Biochemist: The target is the protein component of ribonuclease P from Elusimicrobiota: MPSYGLPRSSRLHLKKDFQQVIHGGAKLQYNGVILWWRSGPENTRPARFAVVVSRKLGPAVVRNRAKRLLREAFRLNRKNIKEGTDLVFSPRESEKITHVHAAQEALKTLCGKAALLKHSSENKS

The starting design is an 80-residue minibinder: MTKKEKKLLKRIKKLLKKSRKALAEYGPSEEIEEIYMNALESAEDLEKAGGGEDAEEELEDVIFTLLFFLVKIEEAKKKQ

Folding the sequences together gives this model.
């Protein structure tokens, strides 16, 4: 069963949430994916995310696939992301994210570099 | 289309109208305009398809894209 709706609590859905991520958040880039993030008080709520794409990524089929892969990567890894975190992903190179495993590697690497993982070898180093 | 998908699409159409007005008032940057255009094209494609596998999640992504766009354009206004 590849996809079903993530809980509403796992998604950014208020305009002010996007304001806080964009204005106060930091930005990283890895393997053709940009991450904006904001940390909040830990242990307050599960991590939330959104995926934003530009028409420059490619045709609609390519854009939709990239979004689905990143959505699934988040679903598979959400419990390992620090609580209180808001994440916005933007894939910029469709050829880099071709399967769920590639999306997971990009997500884990970005979150690790941002120190957003509860359990990460990068975070422990 | 399911009833939930139709409600999401109705909300998207309202957000698109607000977004187009905002884009016209502030003038587009290339980056901001391309985010709006992705949301517009996605909404049109999803409506034309009439639903389908993952349609609910894709409709929600369009909403999030439009909310992101509205924040970016308001941010640009404040820096003027």
């Amino acid at each position: 069963m590849p996809s079903y709706g993530l809980p509403r609590s796992s998604r950014l859905h208020l305009k002010k949430d996007f304001q806080q991520v964009i204005h106060g958040g930091a930005k990283l880039q890895y393997n053709g994916v940009i991450l904006w993030w904001r940390s909040g008080p830990e242990n307050t709520r599960p991590a939330r995310f959104a995926v934003v794409v530009s028409r420059k990524l490619g045709p609609a089929v390519v854009r939709n696939r990239a979004k689905r892969l990143l959505r699934e990567a988040f679903r598979l890894n959400r419990k390992n992301i620090k609580e209180g975190t808001d994440l916005v992903f933007s894939p910029r190179e469709s050829e880099k994210i071709t399967h769920v495993h590639a999306a997971q590697e990009a997500l884990k690497t970005l979150c690790g570099k941002a120190a957003l993982l509860k359990h990460s070898s990068e975070n422990k180093s | 289309m399911t009833k939930k998908e139709k409600k999401l699409l109705k909300r998207i159409k309202k957000l698109l109208k607000k977004s187009r007005k905002a884009l016209a008032e502030y003038g587009p940057s290339e980056e901001i305009e391309e985010i709006y255009m992705n949301a517009l094209e996605s909404a049109e494609d999803l409506e034309k398809a009439g639903g389908g596998e993952d349609a609910e999640e894709e409709l929600e992504d369009v909403i999030f894209t439009l909310l992101f766009f509205l924040v970016k354009i308001e941010e640009a206004k404040k820096k003027q």

How does it sit?

Structural biologist: Mainly on its second and third helices. Helix 2 runs along target residues V53 to K56. Helix 3 lays nonpolar side chains against target F18, I22, V52 and V88, and pairs acidic ones with nearby arginines. All the structures and outcomes here are computed predictions about the interface, not measurements. Each variant is built on the template, the best design so far.

Biochemist: Does E34T strengthen the binder's hold on the target?

Structural biologist: No, predicted binding gets weaker. E34, on helix 2, lies against target R55 and K56, making a salt bridge and a backbone hydrogen bond with R55. The variant cannot be placed reliably. Perhaps threonine, short and branched near the backbone, suits this helical site poorly.

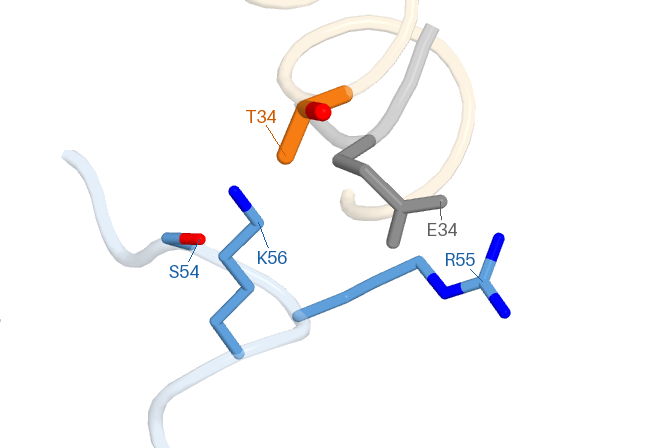
E34T beside target S54, R55 and K56, with the old side chain gray, the new one orange and target residues blue. Only one of the repeated predictions is pictured each time, with dashes for its possible hydrogen bonds; the text counts only contacts that most of the models share.

Biochemist: True or false: F68I would boost affinity.

Structural biologist: False; predicted affinity goes down. F68, on helix 3, nestles among target F18, I22, V52 and V88. No dependable pose emerges with isoleucine, which probably cannot fill that hydrophobic patch as the ring does.

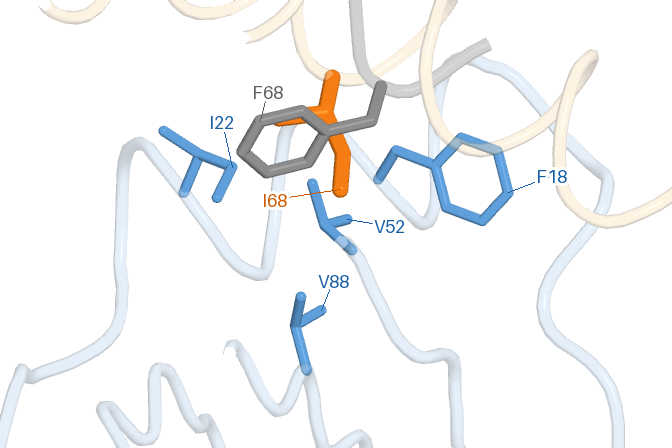
F68I with target F18, I22, V52 and V88.

Biochemist: Is combining E41L, D54N, F64K and F68Q bad news for binding?

Structural biologist: Yes, it is predicted to be. In the template, E41 forms salt bridges with target R55 and R63, loop residue D54 grazes the target, F64 rests on target R11, L12 and H13, and F68 fills the hydrophobic patch. The variant gives up two charges and two rings, and its placement is uncertain, so I cannot single out a cause.

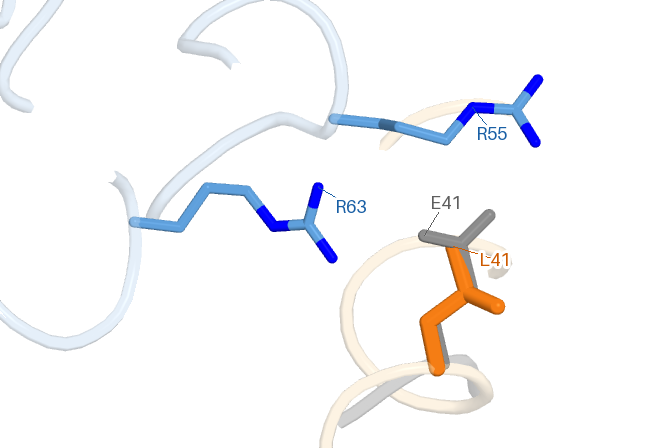
E41L overlaid on the template's pose, near target R55 and R63.

Biochemist: Do L70A and V71A together tighten the hold?

Structural biologist: No, modelled binding weakens. On helix 3, L70 has no consistent target partner, while V71 touches target K15, F18, Q19 and I22. Both substitutions remove nonpolar surface, but without a trustworthy pose, I cannot tell which matters.

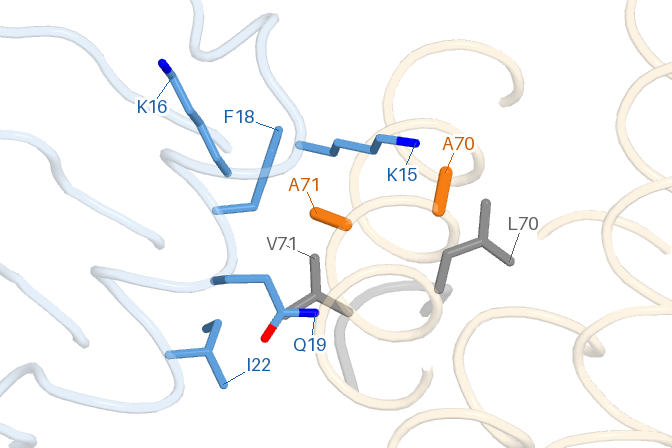
V71A and L70A near target K15, F18, Q19 and I22.

Biochemist: True or false: E34I with L67I would raise affinity.

Structural biologist: False; computed affinity falls, and no clear binding arrangement emerges. Isoleucine cannot reproduce E34's polar side-chain contact with target R55, and L67I reshapes a helix 3 side chain resting on target F18. Either could contribute.

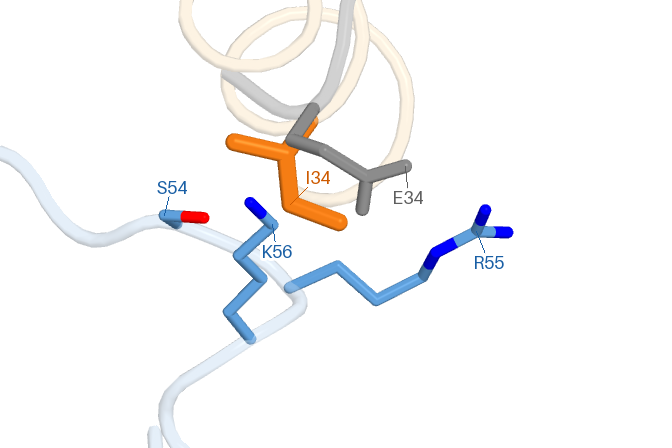
E34I overlaid on the template's pose, beside target S54, R55 and K56.

Biochemist: Are I35T and K72V bad news?

Structural biologist: Yes, the pair is expected to bind less well. I35, on helix 2, only brushes target V52 and V53, while K72, on helix 3, leans on target I22. The variant's position is unresolved. Valine may lack lysine's reach, or threonine may suit its nonpolar neighbours less.

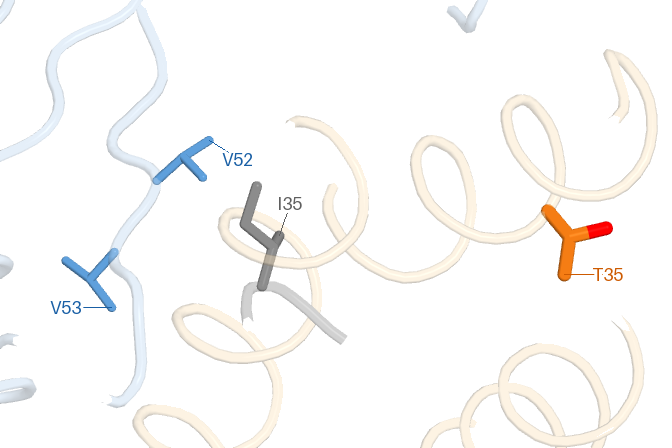
I35T overlaid on the template's pose, near target V52 and V53.

Biochemist: Does E34R with D54Q strengthen binding?

Structural biologist: No, the prediction is weaker binding, with no settled pose. D54 only skims target S3 and R68, but E34 pairs with target R55. An arginine there might be repelled, though this variant does not isolate that effect.

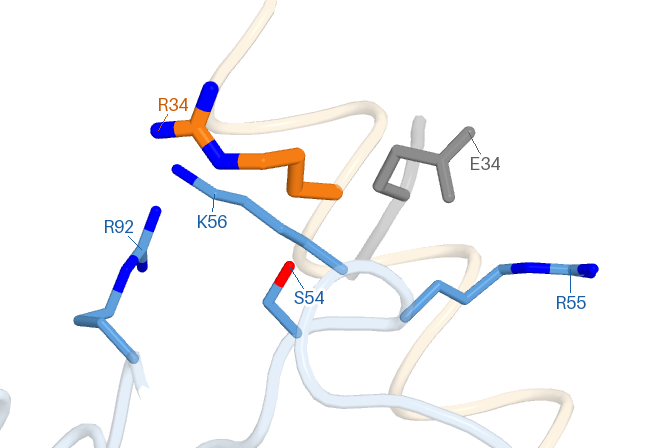
E34R with target S54, R55, K56 and R92.

Biochemist: True or false: E34K plus F68W would improve affinity.

Structural biologist: False; predicted affinity drops. Lysine brings positive charge to the site beside target R55 and K56, and tryptophan may be too large where F68 meets target V52 and V88. Both explanations are tentative, since the variant has no reliable placement.

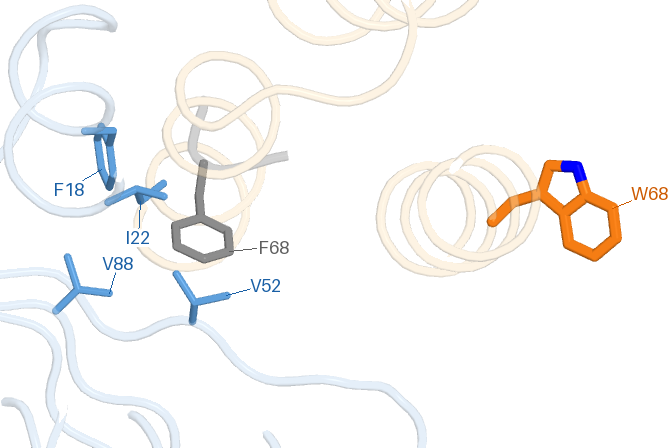
F68W overlaid on the template's pose, among target F18, I22, V52 and V88.

Biochemist: Would M37Y with E74Q be bad news?

Structural biologist: Yes, modelled binding suffers. M37, on helix 2, lies against target R55, and E74, on helix 3, forms a salt bridge with target K15. The variant adds bulk at one site and removes charge at the other, but its pose is too uncertain to explain the loss.

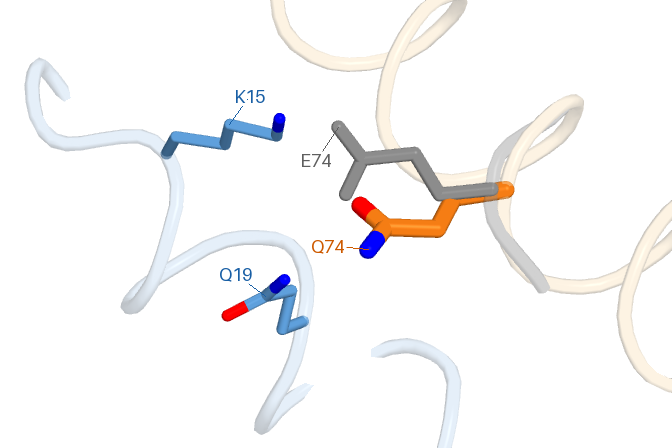
E74Q overlaid on the template's pose, near target K15 and Q19.

Biochemist: Does E34W give a firmer hold?

Structural biologist: No, binding is predicted to weaken, and the pose becomes unclear. A bulky ring seems a poor replacement for a flexible, polar side chain beside target R55 and K56.

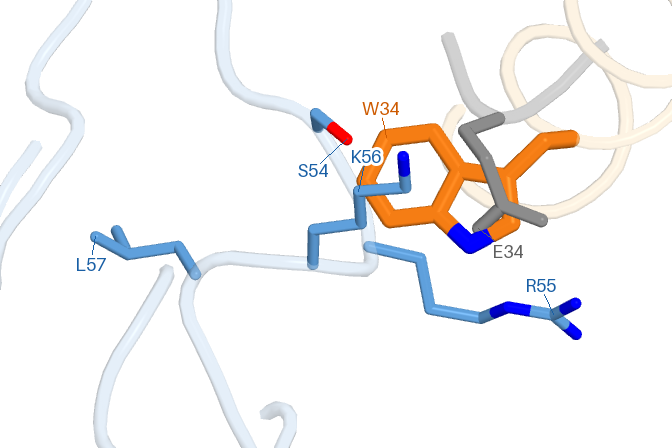
E34W overlaid on the template's pose, beside target S54 to L57.

Biochemist: True or false: F64Y, T65I, F68S and E75V would boost affinity.

Structural biologist: False; computed affinity declines. Along helix 3, F64 meets target R11 to H13, T65 grazes target V51 and V52, and E75 touches target H23. Trading F68's ring for serine in the hydrophobic patch is a plausible cause, but these changes come together and yield no dependable pose.

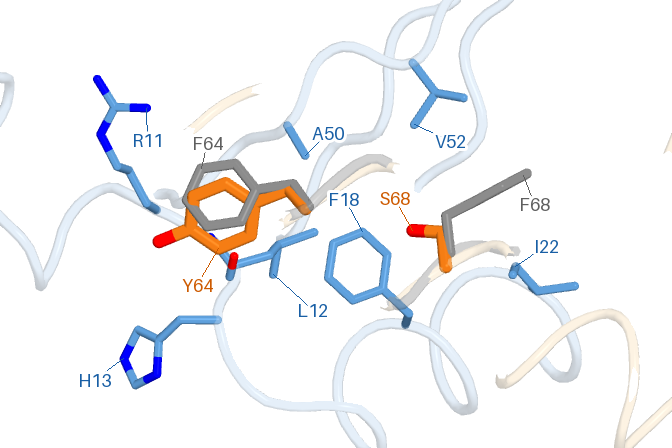
F64Y and F68S overlaid on the template's pose, near target R11, H13, F18, I22 and V52.

Biochemist: Is N38Y bad news?

Structural biologist: Neither good nor bad: predicted binding stays about level. N38, on helix 2, hydrogen-bonds to target R63 and the backbone of target V53. Tyrosine loses those bonds but keeps the packing and bonds to target K67, while binder E74 gains a bond to target Q19. These trades may cancel out. The starting design remains the template.

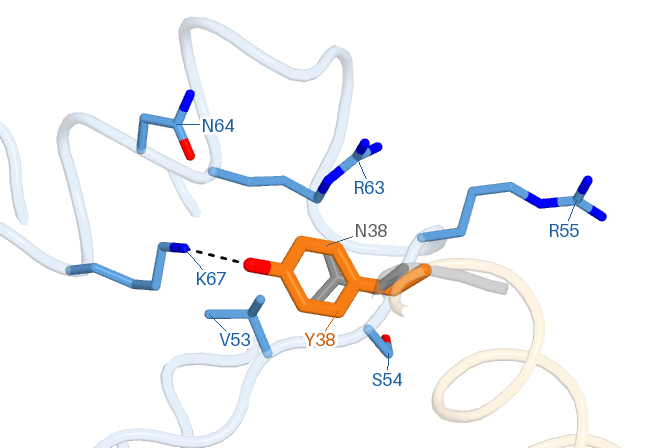
N38Y with target V53, S54, R63 and K67.

Biochemist: Do F68V and E75S strengthen the hold?

Structural biologist: No, expected binding is weaker. Both shorten side chains, one facing the hydrophobic patch and the other target H23. Valine may underfill the patch, although the variant cannot be positioned well enough to tell.

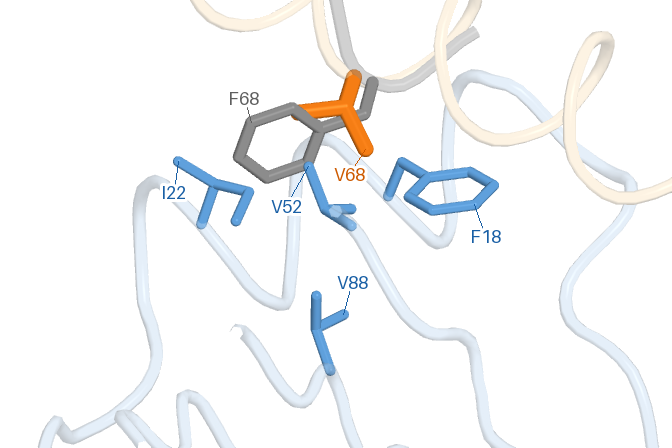
F68V with target F18, I22, V52 and V88.

Biochemist: True or false: E34Q with I35Y would raise affinity.

Structural biologist: True, predicted affinity goes up, and this becomes the template. Q34 loses the salt bridge to target R55 but retains the backbone hydrogen bond and its packing. Y35 now lies against target V53 and S54, where isoleucine made little contact. A few contacts elsewhere lapse. Glutamine may preserve glutamate's fit while tyrosine adds surface, but their contributions are not separated.

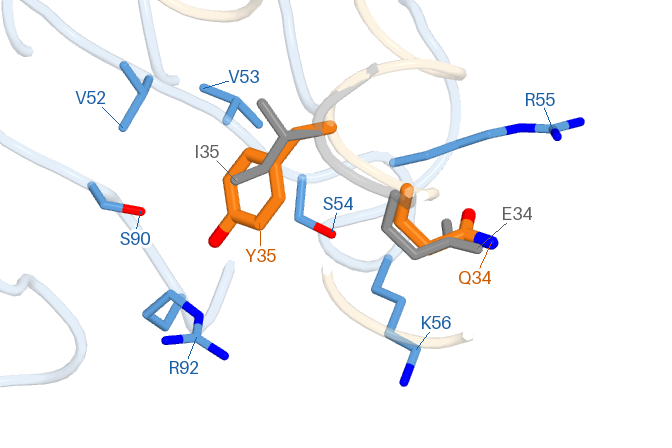
E34Q and I35Y with target V52 to K56, S90 and R92.

Biochemist: Are M37D and V71A bad news?

Structural biologist: No, they are good news for modelled binding, and both carry forward. D37 touches target R55 as methionine does, with a charge that may suit it. A71 keeps valine's contacts with target Q19 and I22, adding target F18 and a backbone hydrogen bond to target H23. Binder D61 also gains a salt bridge to target K67. V71A fares worse alongside L70A on the starting design, so context seems to matter.

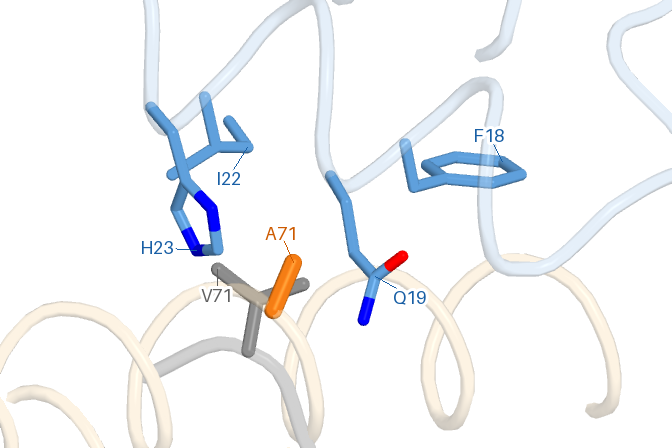
V71A with target F18, Q19, I22 and H23.

Biochemist: Does F64G strengthen binding?

Structural biologist: Yes, it is predicted to, and it joins the template. F64 at this point rests on target R11, F18 and A50, whereas glycine scarcely reaches target F18 and V52. Elsewhere, binder E30 and D54 gain salt bridges to target K56 and R71, and binder L67 meets target L14, though other salt bridges and the bond to target H23 disappear. Removing the ring may let the helices settle better, but the contacts give no clear explanation.

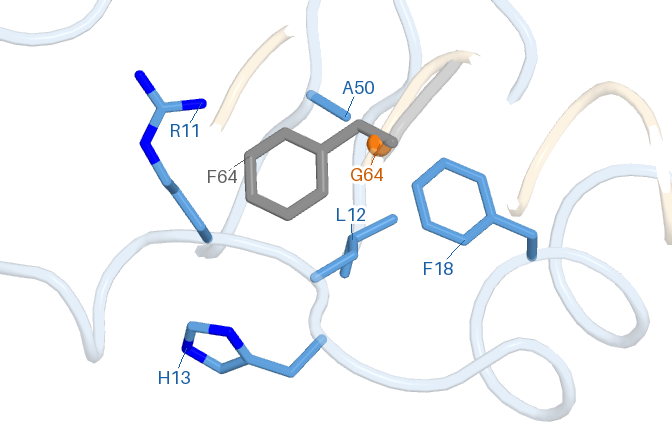
F64G with target R11, L12, H13, F18 and A50.

Biochemist: True or false: Y35M, D45L, E57D and G64M would boost affinity.

Structural biologist: False; predicted affinity falls sharply. M35 loses tyrosine's hydrogen bond to target S90 and most of its packing along target V52 to S54. M64 puts bulk back against target R11, F18 and A50. Binder position 45 still just brushes target A60, and D57 keeps the salt bridge to target R11. That makes the methionines the likelier causes, though neither is isolated.

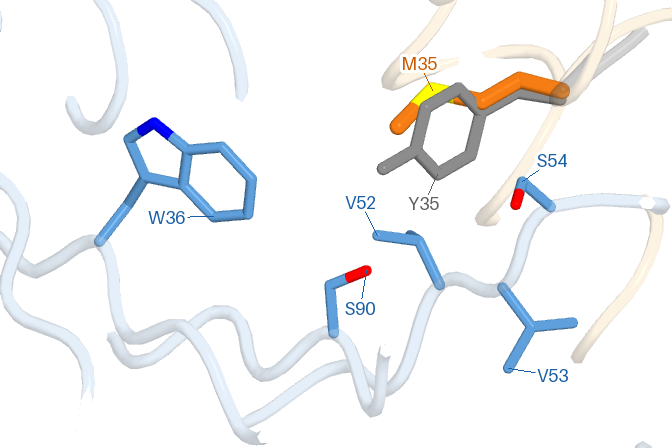
Y35M with target W36, V52, V53, S54 and S90.

Biochemist: Is A71E bad news?

Structural biologist: Yes, very bad news for computed binding. Alanine fits against target F18, Q19 and I22, but glutamate finds no stable contact. The binder shifts, losing salt bridges to target K56 and R71. This close, largely nonpolar site probably cannot accommodate a long, charged side chain.

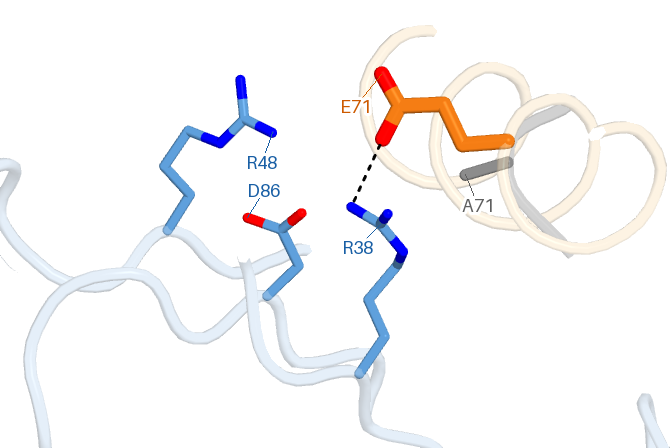
A71E, with the old binder overlaid on the new pose, near target R38, R48 and D86.

Biochemist: Do K18E, E31D, D37A and L67Y strengthen the hold?

Structural biologist: Yes, predicted binding improves, and all four are kept. On helix 1, K18E turns a like-charge encounter with target K15 into a salt bridge. On helix 2, D31 pairs with target R92, where E31 has no steady partner, and A37 still touches target R55. Y67 keeps leucine's contacts with target L14, K15 and F18, but not H13. Better charge matching plausibly helps, though the credit belongs to the group.

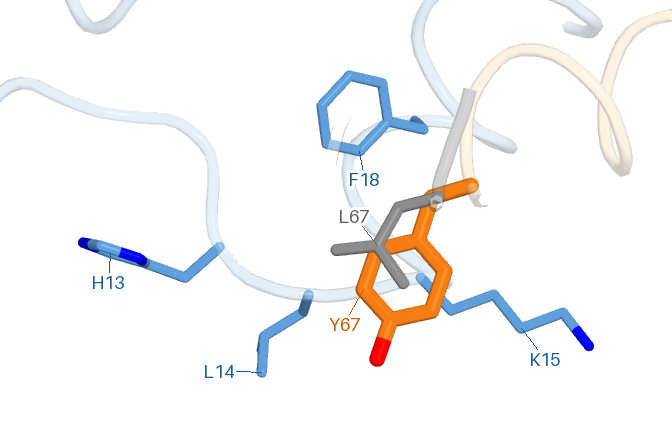
L67Y with target H13, L14, K15 and F18.

Biochemist: Which design is best overall?

Structural biologist: That variant, with a confidently modelled interface and far better predicted binding than the start. It carries K18E, E31D, E34Q, I35Y, M37A, F64G, L67Y and V71A: MTKKEKKLLKRIKKLLKESRKALAEYGPSEDIEQYYANALESAEDLEKAGGGEDAEEELEDVIGTLYFFLAKIEEAKKKQ

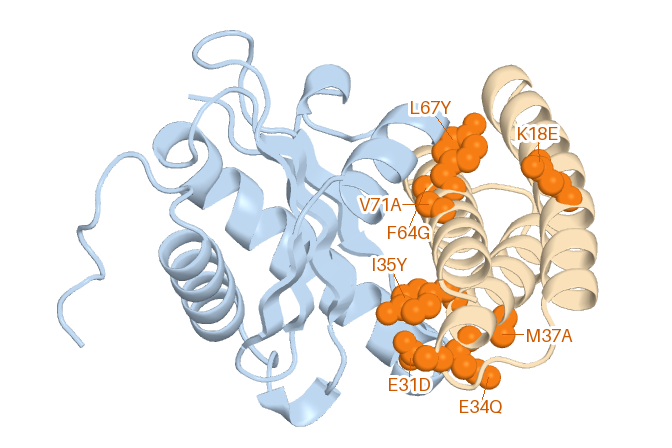
The final complex, with the target pale blue, the binder pale orange and side chains that differ from the start as orange spheres.

Biochemist: So what does this target want from a binder?

Structural biologist: The predictions favor a hydrophobic centre bordered by acids. On helix 3, that means phenylalanine at 68 against target F18, I22, W36, V52 and V88, with tyrosine accepted at 67, glycine at 64 and a small nonpolar residue at 71.

On helix 2, they favor glutamine at 34 paired with tyrosine at 35, which covers target V52 to S54 and hydrogen-bonds to target S90 and R92. Position 38 takes asparagine or tyrosine, both able to hydrogen-bond. Around these, acids at binder positions 18, 31, 41, 57, 58, 60 and 61 meet the target's lysines and arginines.

The predictions argue against glutamate at 71, threonine or tryptophan at 34, and replacing F68. Less certainly, they also disfavor positive charge at 34, giving up Y35 and restoring bulk at 64.